Mutating a nanobody against a putative quinol monooxygenase

The target is a putative quinol monooxygenase from Plasticicumulans sp.

Target sequence: MLTVIARIEARPEFAACLKQAMLALLAPTRAEPGCLAYELLESSDDPALIFFHERWADRDALEAHWQSAHLLAYRDATKGWIDRRELTVLRPVEP

Starting nanobody, numbered sequentially along the chain: QVQLQESGGGLVQAGGSLRLSCAASGRISRIFPTGWYRQAPGKERELVATITSSGNTGYADSVRGRFTIARDNAKNTVYLQMNSLNPEDTAVYYCNALVILRDGGLLGAYWGQGTQVTVSS

Here is the predicted structure of the unmutated complex.
Amino acid sequence: MLTVIARIEARPEFAACLKQAMLALLAPTRAEPGCLAYELLESSDDPALIFFHERWADRDALEAHWQSAHLLAYRDATKGWIDRRELTVLRPVEP
Amino acid sequence: QVQLQESGGGLVQAGGSLRLSCAASGRISRIFPTGWYRQAPGKERELVATITSSGNTGYADSVRGRFTIARDNAKNTVYLQMNSLNPEDTAVYYCNALVILRDGGLLGAYWGQGTQVTVSS
């Protein structure tokens, strides 16, 4: 089981448009095999700082997501709207 | 199954104005934000302006105050009004949209073929 935190810094003047495109990802991503959770979050203080908080059954599911038609369409349509993106793939700390 | 068609490009003197249109057609369930980009010779395509389905706008710093983006939801058309044009605005202008298709509900990205804008001094 993997947790993914994606931190996205939008170009401020395009943040509203970017979030609209990000909302469009929710339904198709949540329908993917192995998607356990997919949440879109924004900073309460900075409307241009946006996060995805995700849970995936395994690495194969996550890698299939990275090749999904809806994610690729989103990235193509939003090219140039983001200043910085950082992705962290995490697992639970075992006792 | 979705087509975007740009129009309104052409040759204009510096200081002049042009209005570009981007009309969307096809089996569309929902159109999300629409953007205008431009590409000058030898340069990478750059974002110019965006508009959300509800009318919220964004502009690149290089065009703020001179360009205005607007939409006519009844015609599925987005406009870019370009005022106070200068030679640095010369480029091919492209529109794009992120669309949910009526058939199957698939999410897709679509681009127009481009329209040339040339600003002479």

All structures here are models, and every effect on binding is a computed estimate that no experiment has tested.

Would you keep the T50Y+G58Y variant or drop it? Drop it; predicted binding suffers badly, and the starting design remains the reference. In the binder's CDR2, T50 rests against target F14, C17 and W81, while G58 grazes E13 and F14. With two tyrosines there, no reliable binding pose emerges. The added rings may crowd this patch, though neither can be blamed alone.

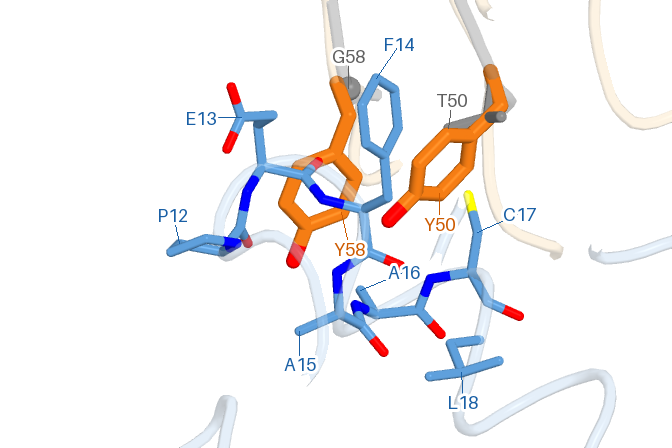
T50Y+G58Y overlaid on the reference pose near target E13, F14 and C17, with old side chains gray, new ones orange and target residues blue. Throughout, dashed lines are the polar contacts of just the one model drawn; the description keeps to bonds found in a majority of the models.

Is F32P predicted to improve on the reference? No, it is a large step backward. F32 in CDR1 lies against Q20 and A24 on a target helix. Proline hardly reaches Q20, and binder T52 and A109 lose their packing against Q20 and D76, respectively. Removing the aromatic ring and constraining the backbone probably unsettles the wider fit.

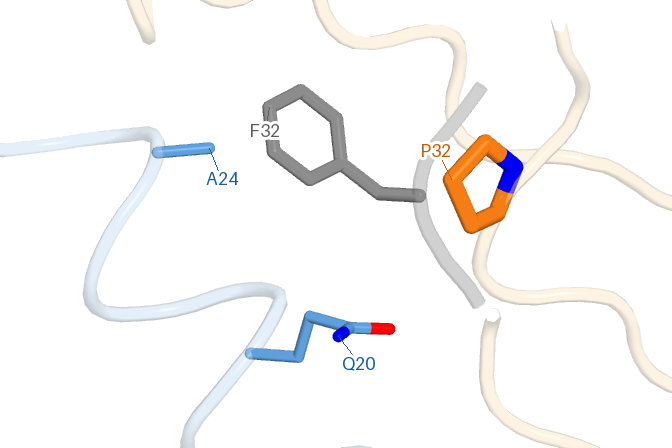
F32P with target Q20 and A24.

Does N56Y+G58V improve affinity for the target? No, predicted affinity drops sharply. Both CDR2 residues start at the fringe, N56 near target A16 and C17, and G58 near E13 and F14. The variant cannot be placed with confidence, perhaps because light contact does not mean there is room for larger side chains.

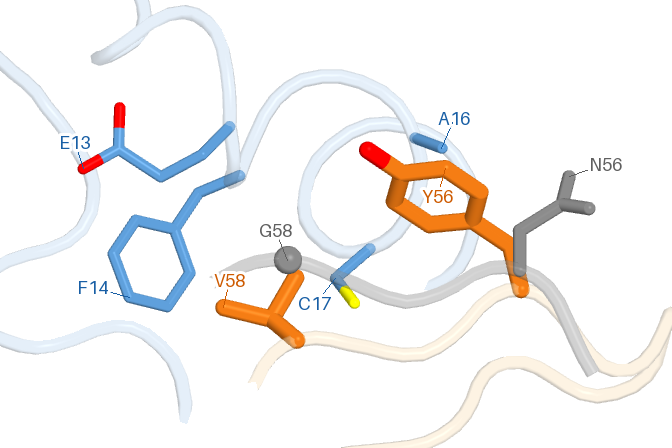
N56Y+G58V with target E13, F14, A16 and C17.

What's the verdict on R30K+A109S? Favorable: modeled binding improves, and this becomes the reference. Position 30 in CDR1 makes no lasting target contact as either residue. In CDR3, A109 sits against target A73, D76 and A77. Serine keeps A73 and D76 and adds a hydrogen bond to D76, while binder N96 trades its hydrogen bond to the A77 backbone for packing. A hydroxyl suits a neighboring carboxylate, making S109 a plausible cause, but neither mutation is tested alone.

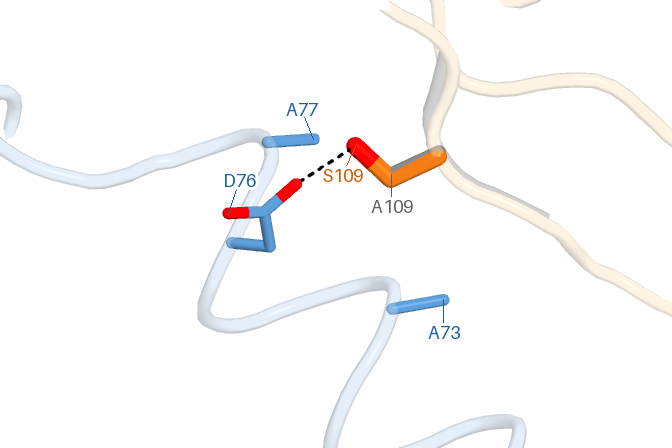
A109S with target A73, D76 and A77.

Is I51F a neutral change for binding? No, it is predicted to be highly detrimental. I51 in CDR2 only brushes target C17, yet phenylalanine leaves no dependable pose. That faint contact does not explain the loss; the ring may instead disturb the nanobody's own packing beneath the loop.

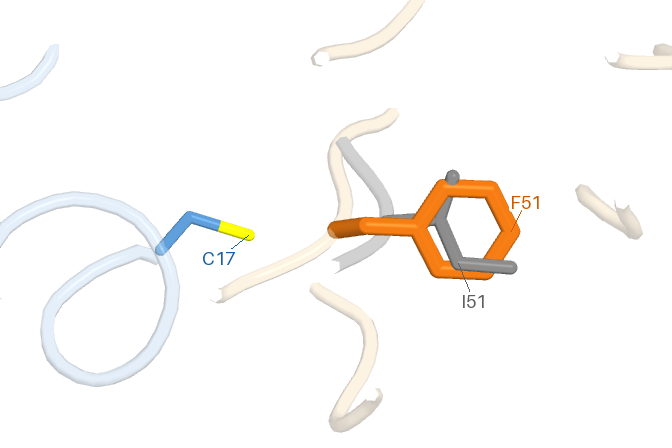
I51F overlaid on the reference pose near target C17.

Up, down or flat: how does Y59F affect binding? Flat, by prediction, so the reference keeps Y59. Either ring at this CDR2 position merely skims target E13 and F14, suggesting that the tyrosine hydroxyl contributes little.

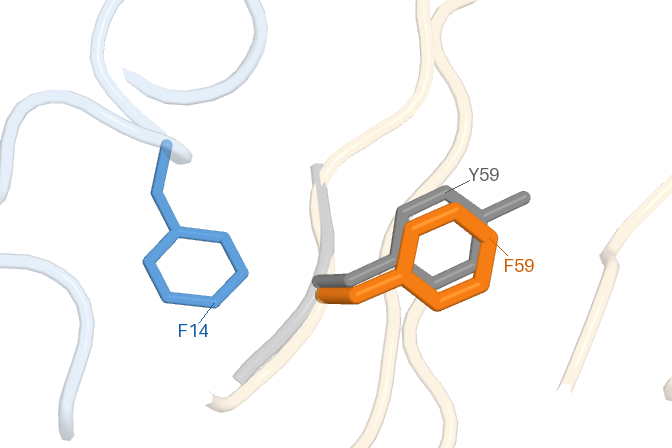
Y59F with target F14.

Would you keep L98Y+L107P or drop it? Drop it; computed binding is much weaker. In CDR3, L98 nestles among target A21, A73 and A77, and tyrosine extends that reach to A24 and Y74. Proline at 107 keeps target H70 but exchanges A24 for P28. Packing against A77 also passes from binder N96 to S109. These contacts do not account for so large a loss, though a bulky ring or a rigid proline could strain the loop.

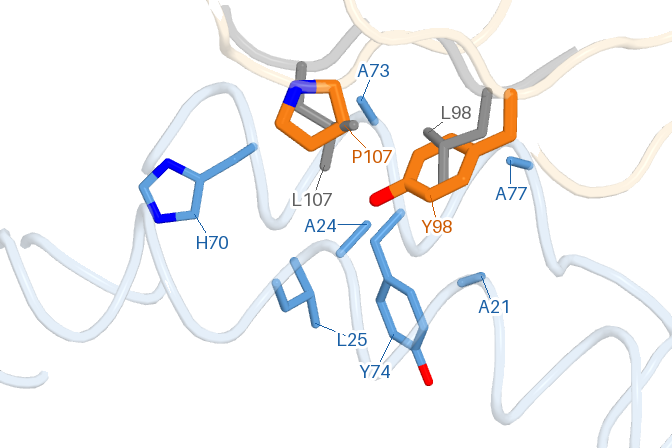
L98Y+L107P with target A21, A24, H70, A73, Y74 and A77.

Is G58P expected to be an improvement on the reference? No, it is a major step backward. Glycine makes only glancing contact with target E13 and F14, but proline leaves the complex without a convincing arrangement. This single mutation suggests that position 58 needs glycine's small size or backbone freedom.

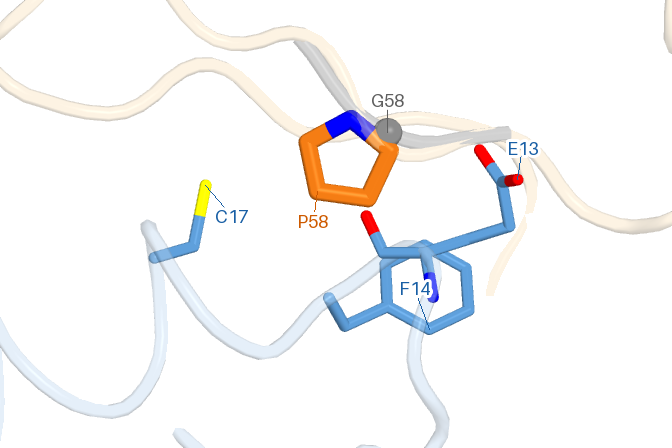
G58P overlaid on the reference pose near target E13, F14 and C17.

Can you tell whether T50I+L107H improves affinity? It does not; predicted affinity falls steeply. In the reference, binder T50 meets target F14, C17 and W81, and L107 meets A24 and H70. The variant has no trustworthy pose. Isoleucine might fit the first patch poorly, or the more polar histidine might be a poor substitute for leucine at the second.

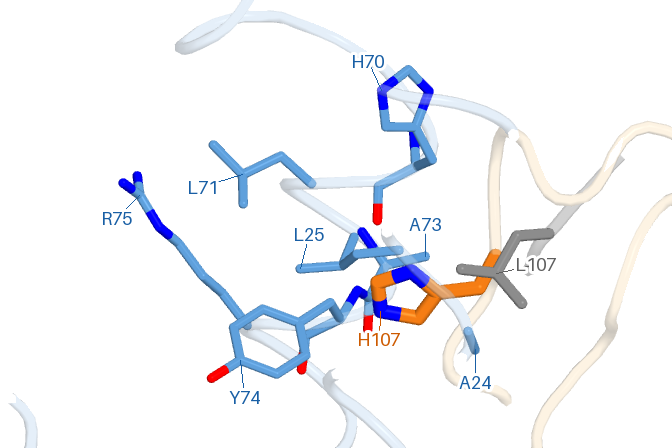
L107H overlaid on the reference pose near target A24, L25 and H70.

What's the verdict on P33S+G58S? Unfavorable, with far weaker modeled binding. P33 in CDR1 fits against target C17, Q20, A21 and W81, whereas serine scarcely reaches W81. S58 gains a hydrogen bond to the target's E13 backbone and packing against F14, but binder F32, T50 and T52 lose Q20, C17 and A16, respectively. The lost packing plausibly outweighs the new bond.

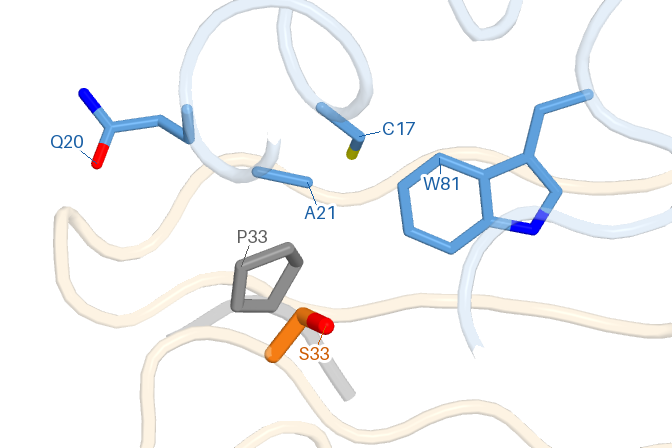
P33S with target C17, Q20, A21 and W81.

Is Y59W+L98V neutral as far as binding goes? No, it is predicted to be very harmful. Binder Y59 lies at the edge of target E13 and F14, and L98 covers A21, A73 and A77. After the change, the nanobody's placement is uncertain. Valine may be too short to reach those alanines, or tryptophan too large for its site.

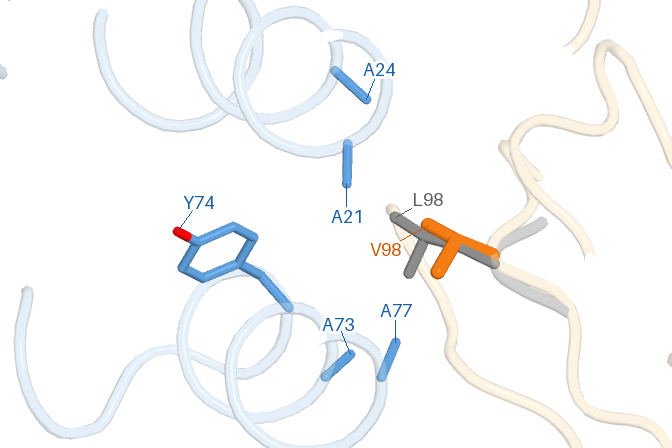
L98V with target A21, A24, A73, Y74 and A77.

Up, down or flat: where does T50Y+G108Y take binding? Down, and by a large predicted margin. Binder T50 contacts target F14, C17 and W81, while G108 in CDR3 just grazes A73. The tyrosines yield no reliable complex. Crowding is again plausible, but both variants containing T50Y also replace a glycine, so its own effect is unclear.

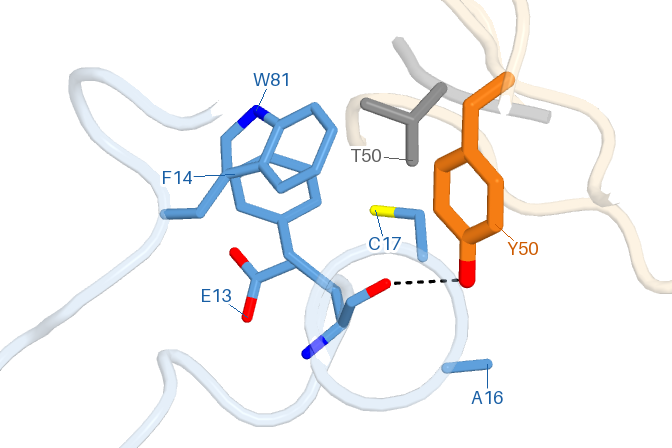
T50Y with target F14, C17 and W81.

Would you keep P33V+N56E or drop it? Keep it; predicted binding improves, and both mutations join the reference. V33 retains proline's contacts with target A21 and W81 but gives up C17 and Q20. E56 settles against target A16, which asparagine only brushed. Binder F32 loses Q20, T52 loses A16, and Y37 loses its hydrogen bond to the K79 backbone. Valine preserves a nonpolar surface beside W81, but the contacts do not readily explain the gain or show which mutation supplies it.

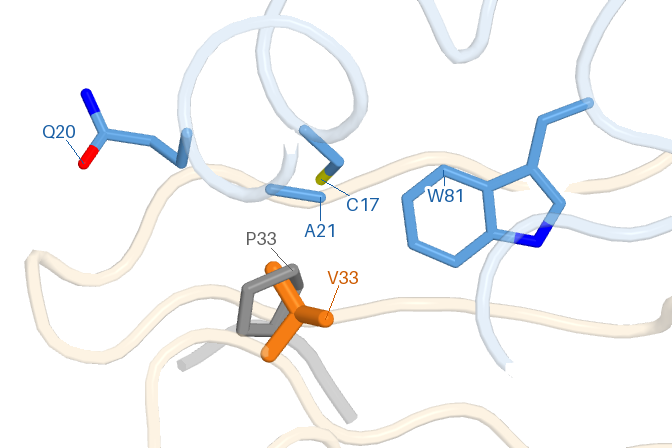
P33V with target C17, Q20, A21 and W81.

Is T50L+S54Y predicted to improve on the reference? No, it is roughly equal and is not carried forward. Leucine meets the same target residues as threonine, F14, C17 and W81, while Y54 in CDR2 turns a faint contact with Q20 into packing. Position 50 can apparently accept a larger side chain, at least in this combination, so size alone is unlikely to explain the earlier losses there.

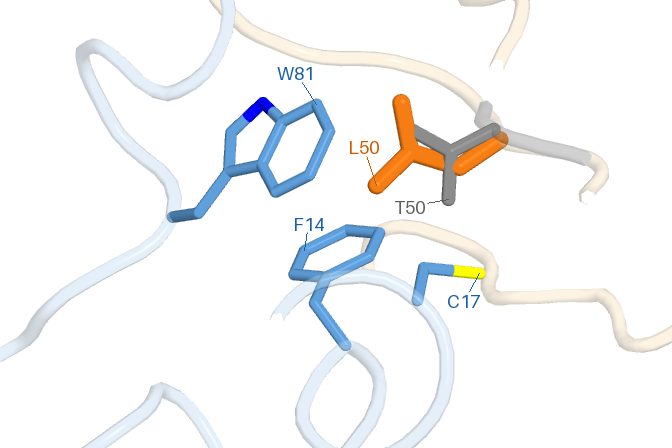
T50L with target F14, C17 and W81.

Does Y59V+L107I improve this binder's affinity? No, computed affinity is steady, and the reference stands. V59 stays as peripheral to target E13 and F14 as tyrosine was. I107 keeps target A24 and H70 and adds P28, while binder L98 gains Y74. Isoleucine seems to do much the same nonpolar job as leucine, and the extra contacts bring no net benefit.

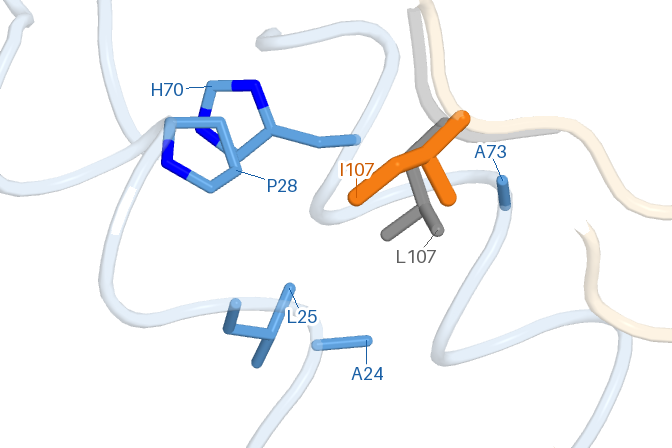
L107I with target A24, P28 and H70.

What's the verdict on D103G? Neutral: predicted binding is unchanged, and D103 stays. Neither residue at this CDR3 position holds a steady contact with the target, which probably explains why removing the charge matters so little.

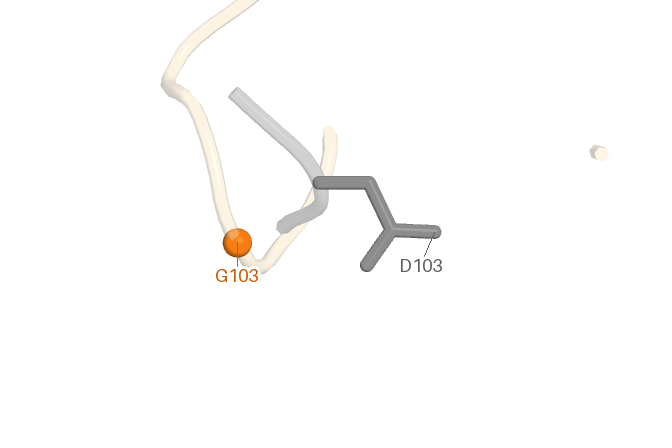
D103G, with no target residue close enough to draw.

Is S54V a neutral change for binding? Yes, it is predicted to be neutral, and the reference keeps serine. S54 lightly touches target Q20, while valine makes no persistent contact, so there appears to be little to lose in this setting.

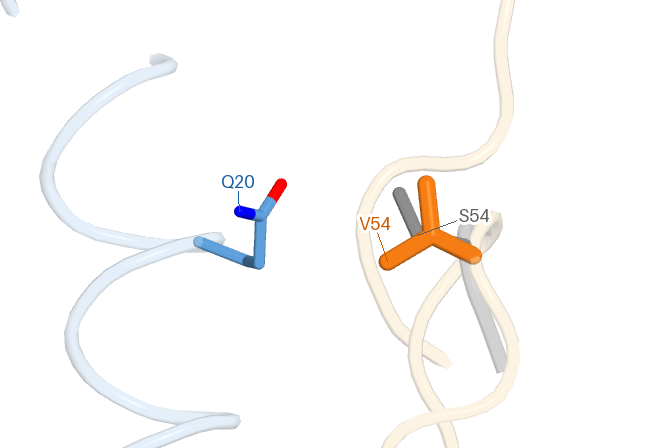
S54V with target Q20.

Up, down or flat: how does T52S affect binding? Up, by prediction, making this the new reference. Serine keeps threonine's packing against target C17 and Q20 despite lacking its methyl group. Binder S54 now forms a hydrogen bond to Q20, V33 gains contact with Q20, and L98 reaches Y74. The smaller side chain may let CDR2 settle more comfortably against the target helix.

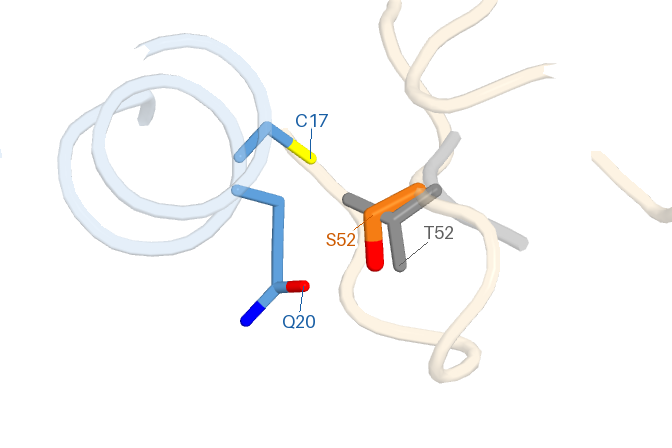
T52S with target C17 and Q20.

The best design overall carries R30K+P33V+T52S+N56E+A109S. It is predicted to bind far better than the starting nanobody, and its interface is modeled with confidence.

Final sequence: QVQLQESGGGLVQAGGSLRLSCAASGRISKIFVTGWYRQAPGKERELVATISSSGETGYADSVRGRFTIARDNAKNTVYLQMNSLNPEDTAVYYCNALVILRDGGLLGSYWGQGTQVTVSS

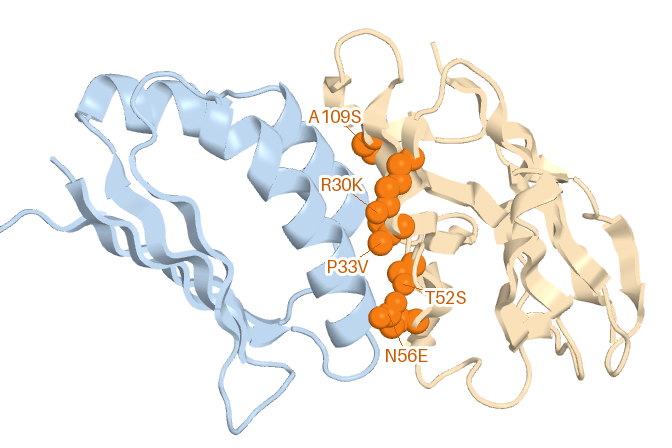
The whole final complex, with the target pale blue, the binder pale orange and side chains that differ from the start as orange spheres.

The predictions favor a binder that covers the target's nonpolar patches and places small polar groups beside Q20 and D76. Binder L47 and T50 cover target F14 and W81, with V33 against A21 and W81 and Y37 hydrogen bonding to W81 and the A77 backbone. Binder F32, L98 and L107 cover the alanine-rich helical surface formed by A21, A24, A73 and A77. The best-supported choices are an aromatic ring at 32, a compact nonpolar residue at 33, threonine or leucine at 50, leucine at 98, and leucine or isoleucine at 107.

Around that core, the favored design puts S52 and S54 beside target Q20, E56 against A16, and the hydrogen bond donors S109 and W111 beside D76. Of the retained mutations, only T52S shows its predicted benefit in isolation. Binder positions 54, 59 and 103 tolerate some substitutions without gaining from them.

The predictions argue against proline at binder positions 32 and 58 and phenylalanine at 51. They also favor leaving G58 alone, since every variant that replaces it fares much worse, although most carry a second mutation. Tyrosine at 50 or 98 and serine at 33 deserve caution on the evidence of paired mutations. On this surface, extra contacts alone are a poor guide to stronger predicted binding.